Side-chain swaps in a nanobody modelled against a Limosilactobacillus lipoprotein

The starting design is a nanobody, a single antibody domain, set against a lipoprotein from Limosilactobacillus, or possibly one domain of it. All the structures and binding effects described here are computed, and none is measured.

Target sequence: MIIIAGCQNRQSVKVAYQNANQVQTALNQNKQLNGKYVKIKVTSVVTNDNYGYVMKSNDDDQQLRFVSKEKPKVKSGQTVTLKISSVEGNLGTYIIRYRNLTIN

Starting nanobody: QVQLQQSGGGLVQAGGSLRLSCAASGRTVFINILGWFRQAPGKEREFVGGINFSEDKTTYADSVRGRFTISRDDAKATVYLQMNSLKPEDTAVYYCATKPGSGSSFSESALTIWGQGTQVTVSS

Backbone model:
Amino acid sequence: MIIIAGCQNRQSVKVAYQNANQVQTALNQNKQLNGKYVKIKVTSVVTNDNYGYVMKSNDDDQQLRFVSKEKPKVKSGQTVTLKISSVEGNLGTYIIRYRNLTIN
Amino acid sequence: QVQLQQSGGGLVQAGGSLRLSCAASGRTVFINILGWFRQAPGKEREFVGGINFSEDKTTYADSVRGRFTISRDDAKATVYLQMNSLKPEDTAVYYCATKPGSGSSFSESALTIWGQGTQVTVSS
Repeated sequence: MIIIAGCQNRQSVKVAYQNANQVQTALNQNKQLNGKYVKIKVTSVVTNDNYGYVMKSNDDDQQLRFVSKEKPKVKSGQTVTLKISSVEGNLGTYIIRYRNLTIN
Repeated sequence: QVQLQQSGGGLVQAGGSLRLSCAASGRTVFINILGWFRQAPGKEREFVGGINFSEDKTTYADSVRGRFTISRDDAKATVYLQMNSLKPEDTAVYYCATKPGSGSSFSESALTIWGQGTQVTVSS
């Protein structure tokens, strides 16, 4: 007889945006996203000389760049929740700094 | 709001070169395209060329193809128009223009944010 104890996450955060498309739509509408939690699927992590590590959320999404100086502990294909620290618009991209990265 | 600040321009002899700059300033909003236009005295404003930033793709009017080059510096949020082999018919006020958001059209009616213009005069 196998007894499986239920695990309940008691630390709940309100996720304001459930995917990268919602994040991009909100940013394109000039909404303030600083301090909000968002959920994204990570499709790749690459390095960039200016930003350090860049998480991209969608193979077809060329607009969102989630950047950090430290390597994020995430594998391609994983869904993560993160808290947006700042958003900077650039030529053809949003540069998004974040904290509190957790794997779903 | 995005503001476009133009610089460069001036007087140059035929065969010479100039580089125009168009810097996005203020509180930045995402932009995906930037177009260059020019208007000579007594003429309608015409498209010169443009860049789609997400595709990193440039396009040019036939009259300038091979002589003008659009490039970008993402760190400075600046687009350049390098104008080589200048001719007197290139004399005009040059404008950069964009729109906020993810559009891809360079039509003049689609672009809502315009730089102040800079004079380019090419003497023979």

Residues are numbered sequentially along each chain, without an antibody scheme. The nanobody sits on a short target loop, L91 and G92, and the strands on either side. In CDR1, the first of its binding loops, F30 lies against target Q63, G92, T93 and Y94, while I31 rests on target L91 and shares a backbone hydrogen bond with G92. F53 in CDR2 also leans on target L91. From the framework, R72 hydrogen-bonds to the backbone of target L91, and the backbone of D74 to target N90.

Each round makes swaps in the current lead, the best nanobody so far, and keeps them only if the prediction improves.

1. Suppose N32S and F53Q are introduced, where N32 in CDR1 grazes target G92 and F53 rests on target L91. What happens to binding? It is predicted to weaken sharply, and the model finds no reliable placement for the nanobody. Polar glutamine is probably a poor substitute for a ring beside leucine, though either swap could contribute.

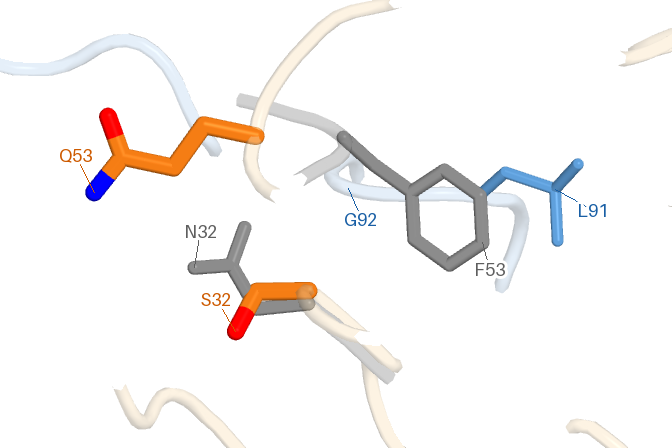
F53Q and N32S, overlaid on the earlier pose near target L91 and G92, with old side chains gray, new ones orange and target residues blue. Here and below, any dashes link polar atoms that lie close in one sampled model; the text follows the consensus of the predictions, so the two can differ.

2. F53 covers target L91, and S102 in CDR3 just reaches target N28. What are F53I and S102D likely to do to binding? They are likely to diminish it greatly, and no dependable pose emerges. Isoleucine is hydrophobic too, so shape may matter at position 53, unless the new charge at 102 is responsible.

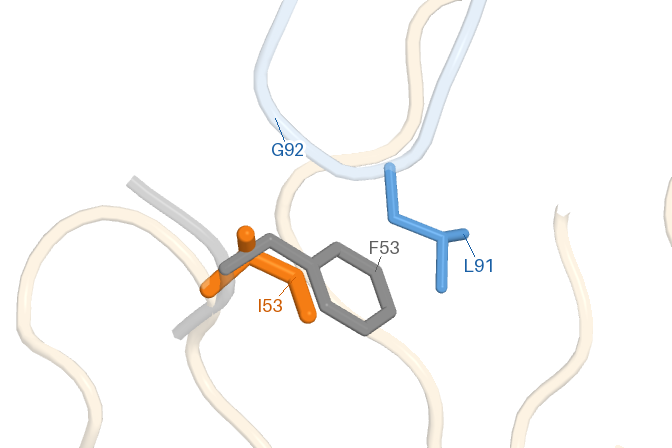
F53I beside target L91 and G92.

3. T28 in CDR1 brushes target E88 and G89, while F53 meets target L91. Which binds more tightly, the T28I and F53Q variant or the current lead? The lead does, by a wide predicted margin, and the variant cannot be placed with confidence. F53Q has now done badly with different partners, which casts suspicion on it and says little about T28I.

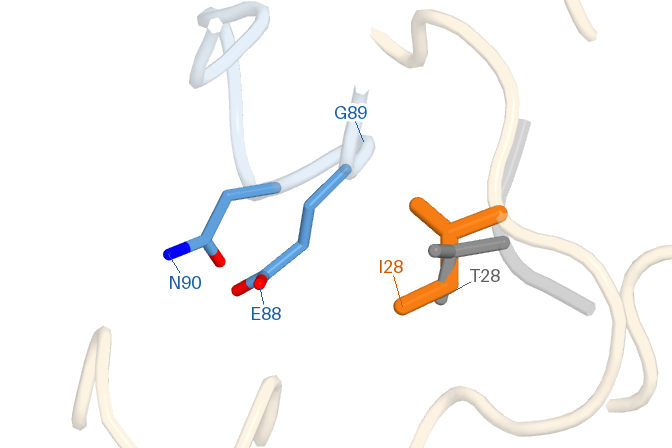
T28I, overlaid on the earlier pose near target E88, G89 and N90.

4. What happens if we go with T28V and F30T, changing the light touch on target E88 and G89 and the ring against Q63, G92, T93 and Y94? Predicted binding improves, and this variant becomes the current lead. T30 hydrogen-bonds to the backbone of target N90, G92 and T93, nestles against T93 and Y94, and bonds to Y94 through its own backbone. V28 skims target N30, G89 and Y94. Nearby, the nanobody's R27 gains a salt bridge to target E88 and backbone pairing with G89. A small hydroxyl-bearing residue plausibly suits this exposed backbone, but the swaps share the credit.

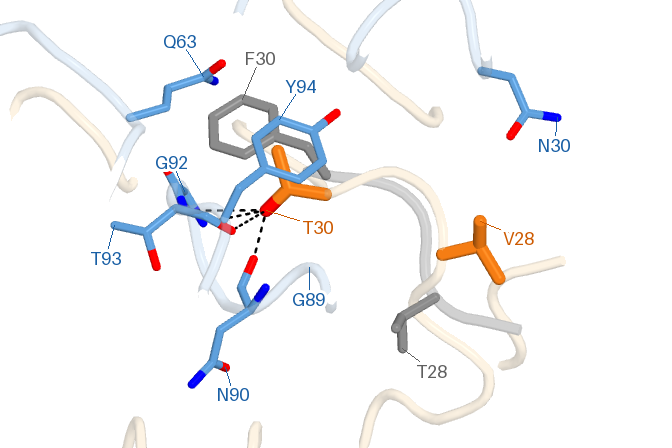
F30T and T28V among target N30, Q63, G89, N90, G92, T93 and Y94.

5. Suppose I31V is introduced, shortening a CDR1 residue that rests on target L91 and pairs with the backbone of G92. What does binding do? It probably weakens. V31 keeps the backbone bond but loses the contact with target L91. Since this swap comes alone, isoleucine's extra carbon appears to supply useful reach in this pose.

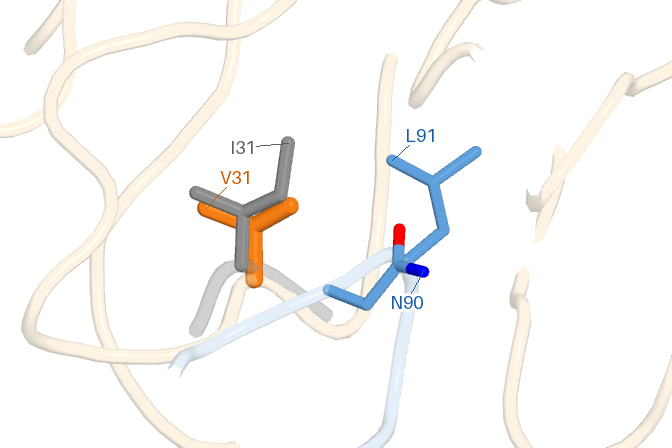
I31V beside target N90 and L91.

6. I31 contacts target L91 and G92, and G101 in CDR3 lies at the edge of target N28. What are I31N and G101N likely to do? They are expected to reduce binding severely, with no trustworthy pose. Asparagine puts a polar amide beside the target's leucine, and replacing glycine may also restrict CDR3. These effects cannot be separated here.

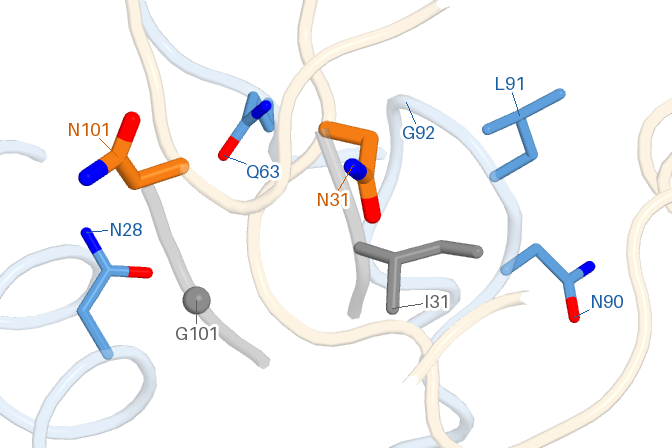
I31N and G101N with target N28, Q63, N90, L91 and G92.

7. T30 bonds to the target backbone at N90, G92 and T93, and F53 leans on target L91. Which binds more tightly, the T30L and F53L variant or the current lead? The prediction favors the lead. L30 lies against target G92, T93 and Y94 without threonine's hydrogen bonds, while L53 still reaches L91. The nanobody's V29 leaves target N30, and its E55 comes near the like charge of target D61. The lost hydrogen bonds are a plausible cause, though not an isolated one.

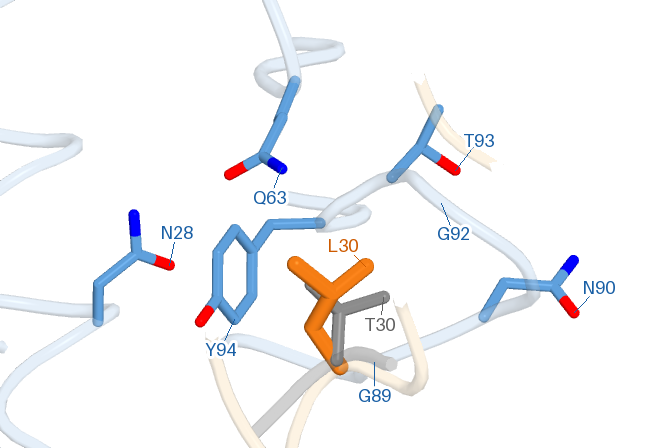
T30L with target Q63, G89, N90, G92, T93 and Y94.

8. What happens if we go with I31P and G101P, where I31 meets target L91 and G92 and G101 grazes target N28? Modelled binding gets much weaker, and the nanobody finds no settled position. Proline restricts backbone angles, so it may distort CDR1, CDR3 or both.

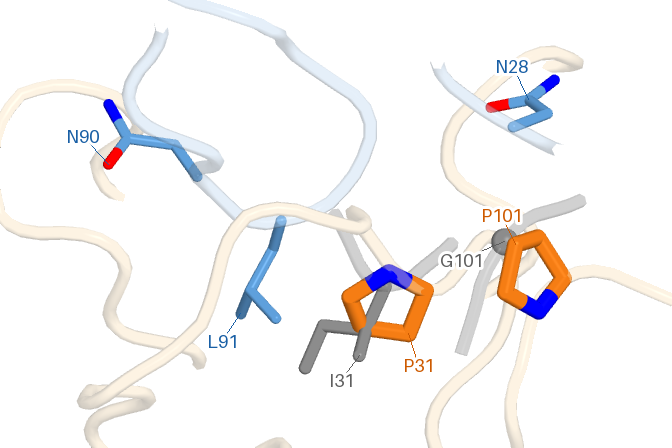
I31P and G101P near target N28, N90 and L91.

9. Suppose T30N and F53S replace the threonine bonded to the target's backbone and the ring on target L91. What happens to binding? It is predicted to fall steeply, leaving no credible pose to inspect. Serine offers little nonpolar surface to the leucine, and asparagine, although polar, may not reproduce threonine's geometry.

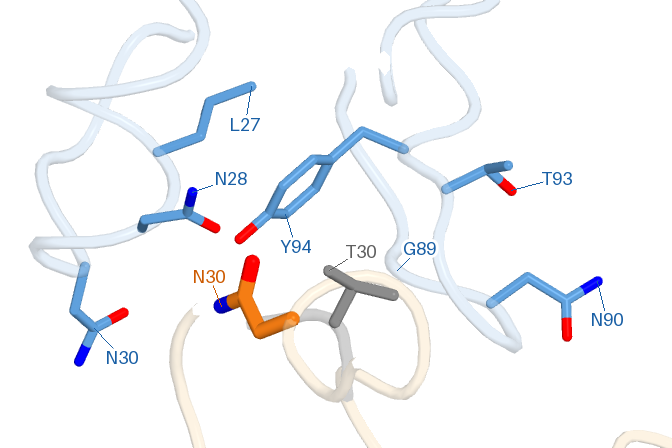
T30N, overlaid on the earlier pose near target N28, N30, N90, T93 and Y94.

10. R27 in CDR1 forms a salt bridge with target E88 and bonds to G89, while T30 holds the backbone at target N90, G92 and T93. What are R27N and T30N likely to do? They are likely to diminish binding. The pose shifts, N27 has no lasting contact, and the nanobody's N30 only brushes target Q63. V28 picks up target L91 and G92, but I31 loses L91 and D74 loses N90. The new contacts apparently do not repay the lost polar ones.

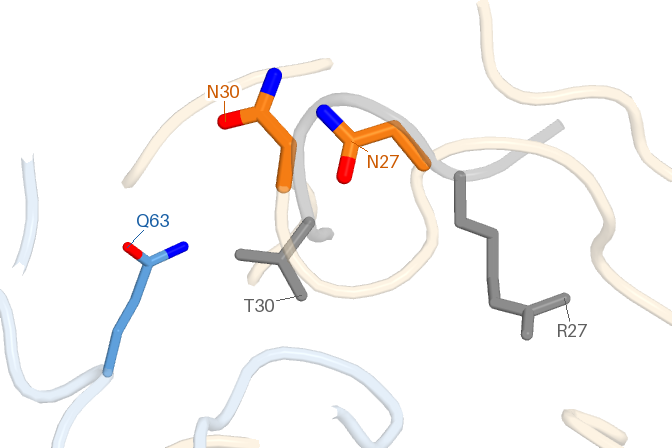
T30N and R27N near target Q63, with the old nanobody overlaid on the new pose.

11. T30 and I31 together contact the target from N90 to Y94. Which binds more tightly, the T30I and I31P variant or the current lead? The lead is predicted to be far ahead, and the variant has no convincing placement. Isoleucine keeps threonine's branching but lacks its hydroxyl, and a neighboring proline may compound that loss.

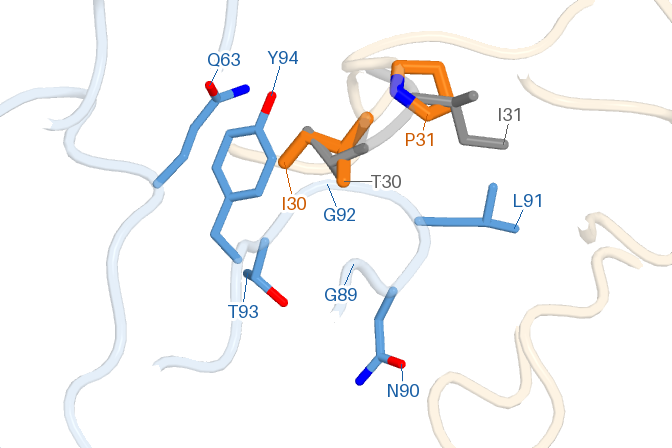
T30I and I31P with target Q63 and G89 through Y94.

12. In CDR1, V29 rests on target N30 and N32 barely reaches target G92. What happens if we go with V29A and N32I? Computed binding improves, giving a new current lead in a shifted pose. A29 tucks against target Y94, and its backbone bonds to Q63 and N90. I32 settles on target Q63. R27 gives up target E88 and its bonds to G89, instead meeting N30 and bonding to the backbone of L27 and N28, in a helix. V28 now takes the contact with target L91. The smaller alanine may let CDR1 sit closer, though isoleucine may matter as much.

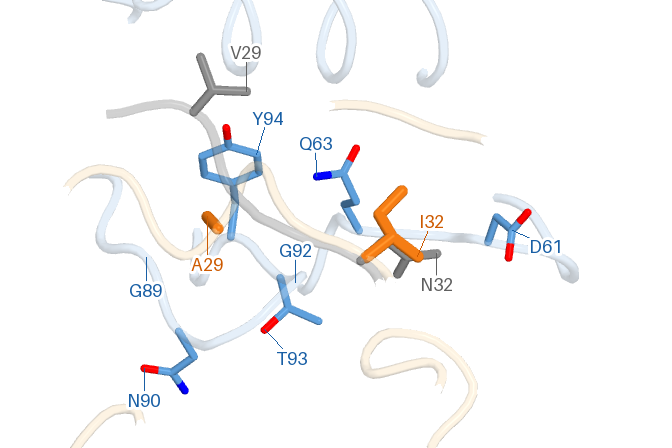
V29A and N32I near target Q63, N90, G92 and Y94, with the old nanobody overlaid on the new pose.

13. Suppose V28Y is introduced, now that V28 lies on target L91 and pairs with the backbone of G92. What happens to binding? It is expected to weaken drastically, and no reliable pose remains. This swap alone is responsible, probably because tyrosine's ring is too bulky for a place so close to the target's loop.

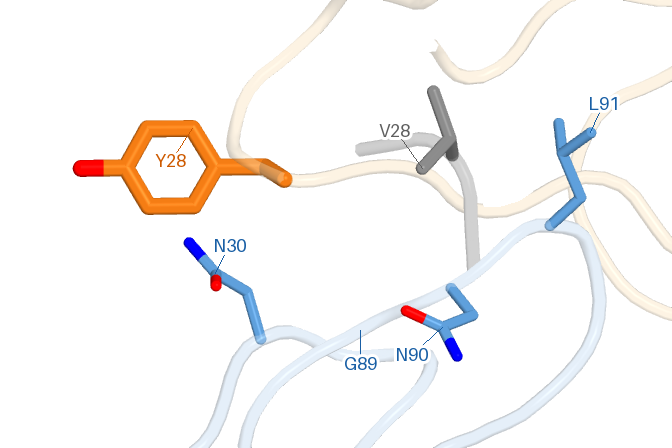
V28Y, overlaid on the earlier pose near target N30, G89, N90 and L91.

14. V28 rests on target L91, and both V28 and I31 make backbone bonds with target G92. What are V28L and I31W likely to do? They are likely to diminish binding greatly, and the model cannot settle on a pose. Both add bulk, so crowding is a reasonable guess, although leucine is not tested alone.

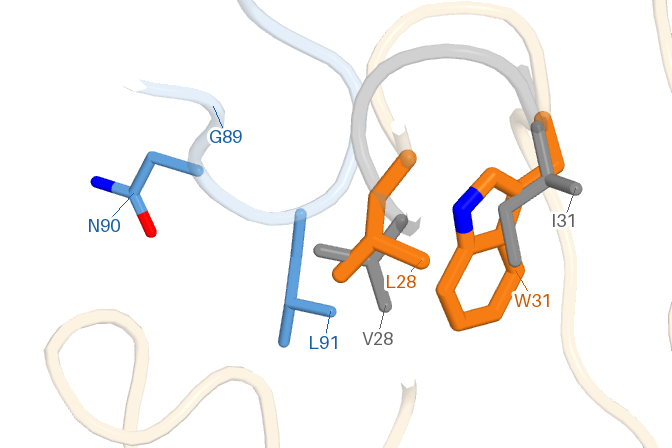
V28L and I31W beside target G89, N90 and L91.

15. T30 now sits against target N28, and the backbone of S54 in CDR2 bonds to target R65. Which binds more tightly, the T30G and S54N variant or the current lead? The lead does, by a large predicted margin. G30 only grazes target N28, Q63 and Y94. N54 loses the bond to target R65 and makes faint contacts from D61 to Q63 and at R65 and G92. Glycine may loosen CDR1, while asparagine may fit less neatly than serine.

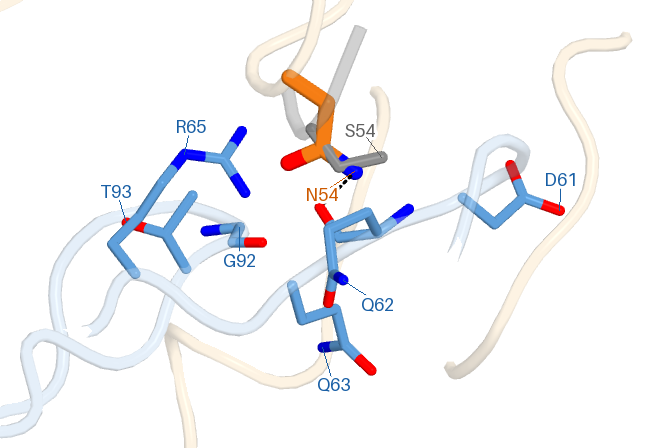
S54N among target D61, Q62, Q63, R65, G92 and T93.

16. E55 in CDR2 presses against the like charge of target D60, and A110 in CDR3 has no stable target contact. What happens if we go with E55R and A110S? Predicted binding improves, and both swaps pass into the current lead. R55 forms a salt bridge with target D61, while S110 makes no lasting contact. Turning repulsion into attraction at this acidic loop is the likeliest reason, though A110S could act indirectly.

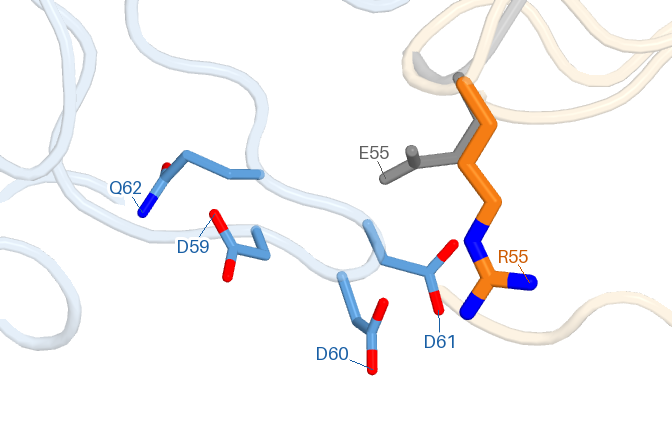
E55R beside target D59, D60, D61 and Q62.

17. Suppose A29D and S54P are introduced, where A29 meets target Y94 and bonds to Q63 and N90, and S54 bonds to target R65. What happens to binding? It is predicted to drop a long way. D29 retains target Q63 and Y94 and touches G89, but loses the backbone pairing with N90. P54 keeps the bond to target R65 and rests on D61, while R27 trades its bond to target N28 for one to Y94. Since many contacts survive, the cost may come from enclosing a charge or stiffening CDR2.

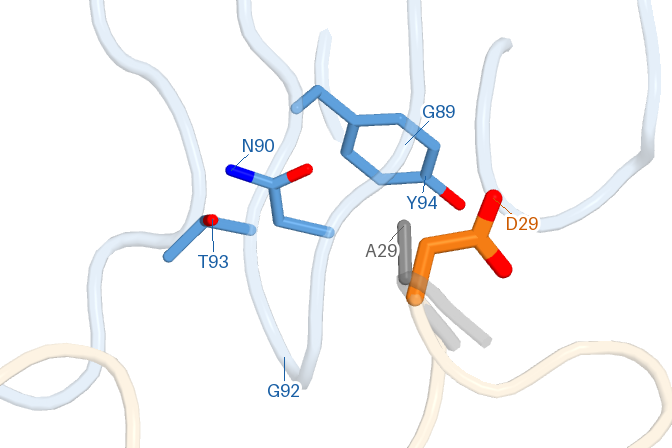
A29D among target G89, N90, G92, T93 and Y94.

18. I31 pairs with the backbone of target G92, and I32 lies against target Q63. What are I31P and I32M likely to do? They are expected to diminish binding markedly. The pose shifts, with P31 still bonded to target G92 and M32 moving onto D61. A29 and T30 find new partners, but R27 loses its hold on target L27, N28 and N30. That loss may explain the result, and every variant containing I31P has fared badly.

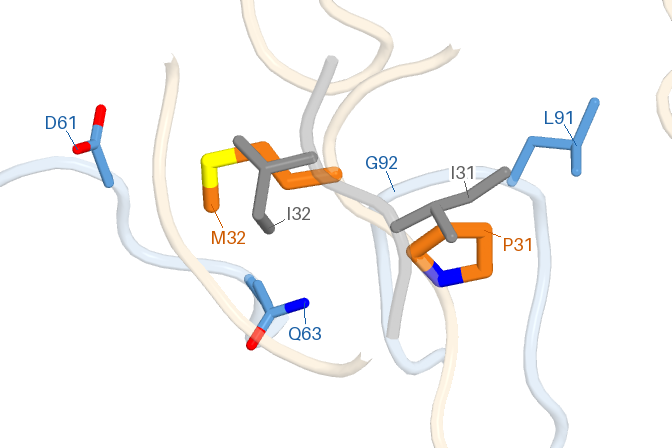
I32M and I31P with target D61, Q63, L91 and G92.

19. F106 in CDR3 makes no persistent contact with the target. Which binds more tightly, the F106Y variant or the current lead? The variant is predicted to, and it becomes the lead. Y106 has no steady target contact either, so the contacts do not explain the gain.

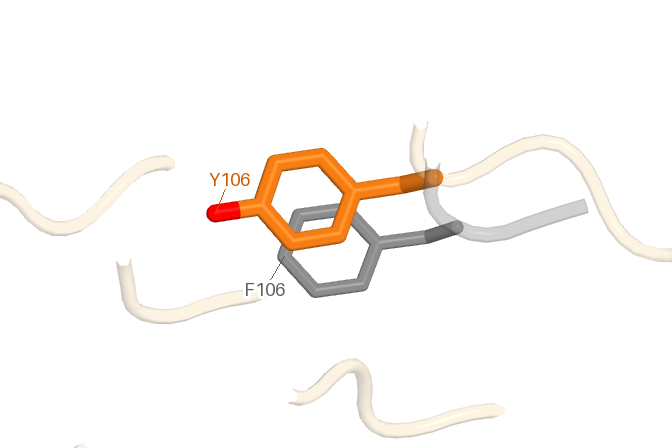
F106Y, with no target residue close enough to be drawn.

The best design overall is the lead from round 19, carrying T28V, V29A, F30T, N32I, E55R, F106Y and A110S. Its interface is modelled with confidence, and its predicted binding is far better than that of the starting nanobody.

Final nanobody: QVQLQQSGGGLVQAGGSLRLSCAASGRVATIIILGWFRQAPGKEREFVGGINFSRDKTTYADSVRGRFTISRDDAKATVYLQMNSLKPEDTAVYYCATKPGSGSSYSESSLTIWGQGTQVTVSS

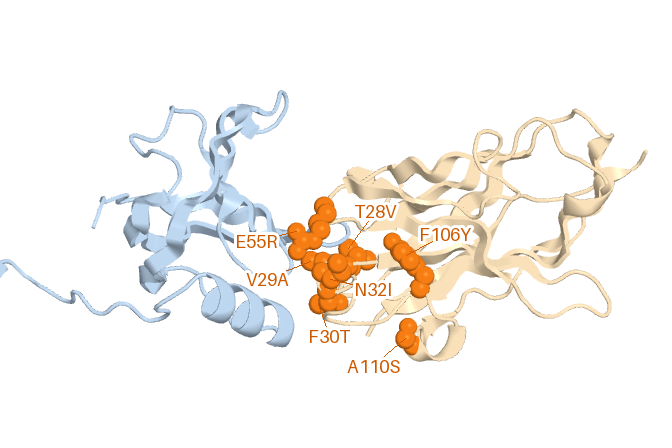
The whole final complex, with the target pale blue, the nanobody pale orange and side chains that differ from the start as orange spheres.

Against this target, the predictions favor a binder that surrounds L91 with nonpolar side chains and hydrogen-bonds to the backbone beside it. In the final model, the nanobody's V28, F53 and A77 enclose target L91, and D74 rests on N90. V28 and I31 pair with the backbone of target G92, and A29 with that of N90. The preferred CDR1 has a compact hydrophobic residue at 28, a small uncharged one at 29 against target Y94, threonine at 30, and isoleucines at 31 and 32, the latter on target Q63.

Polar contacts flank this center. The nanobody's R27 reaches target L27, N28 and N30. On the acidic side, the predictions favor a small serine at 54, bonded to target D61 and R65, and arginine over glutamate at 55. In the final model, R55 bonds to the backbone of target D60 and lies on Q62 rather than keeping its salt bridge, while S102 hydrogen-bonds to target D61. Tyrosine is favored at 106 for reasons that remain unclear.

The clearest swaps to avoid, each tested alone, are tyrosine at 28 and, in the earlier pose, valine at 31. Paired swaps also argue, less directly, against giving up the ring at 53, an acidic residue at 29, proline at 31 or 54, and replacing threonine at 30.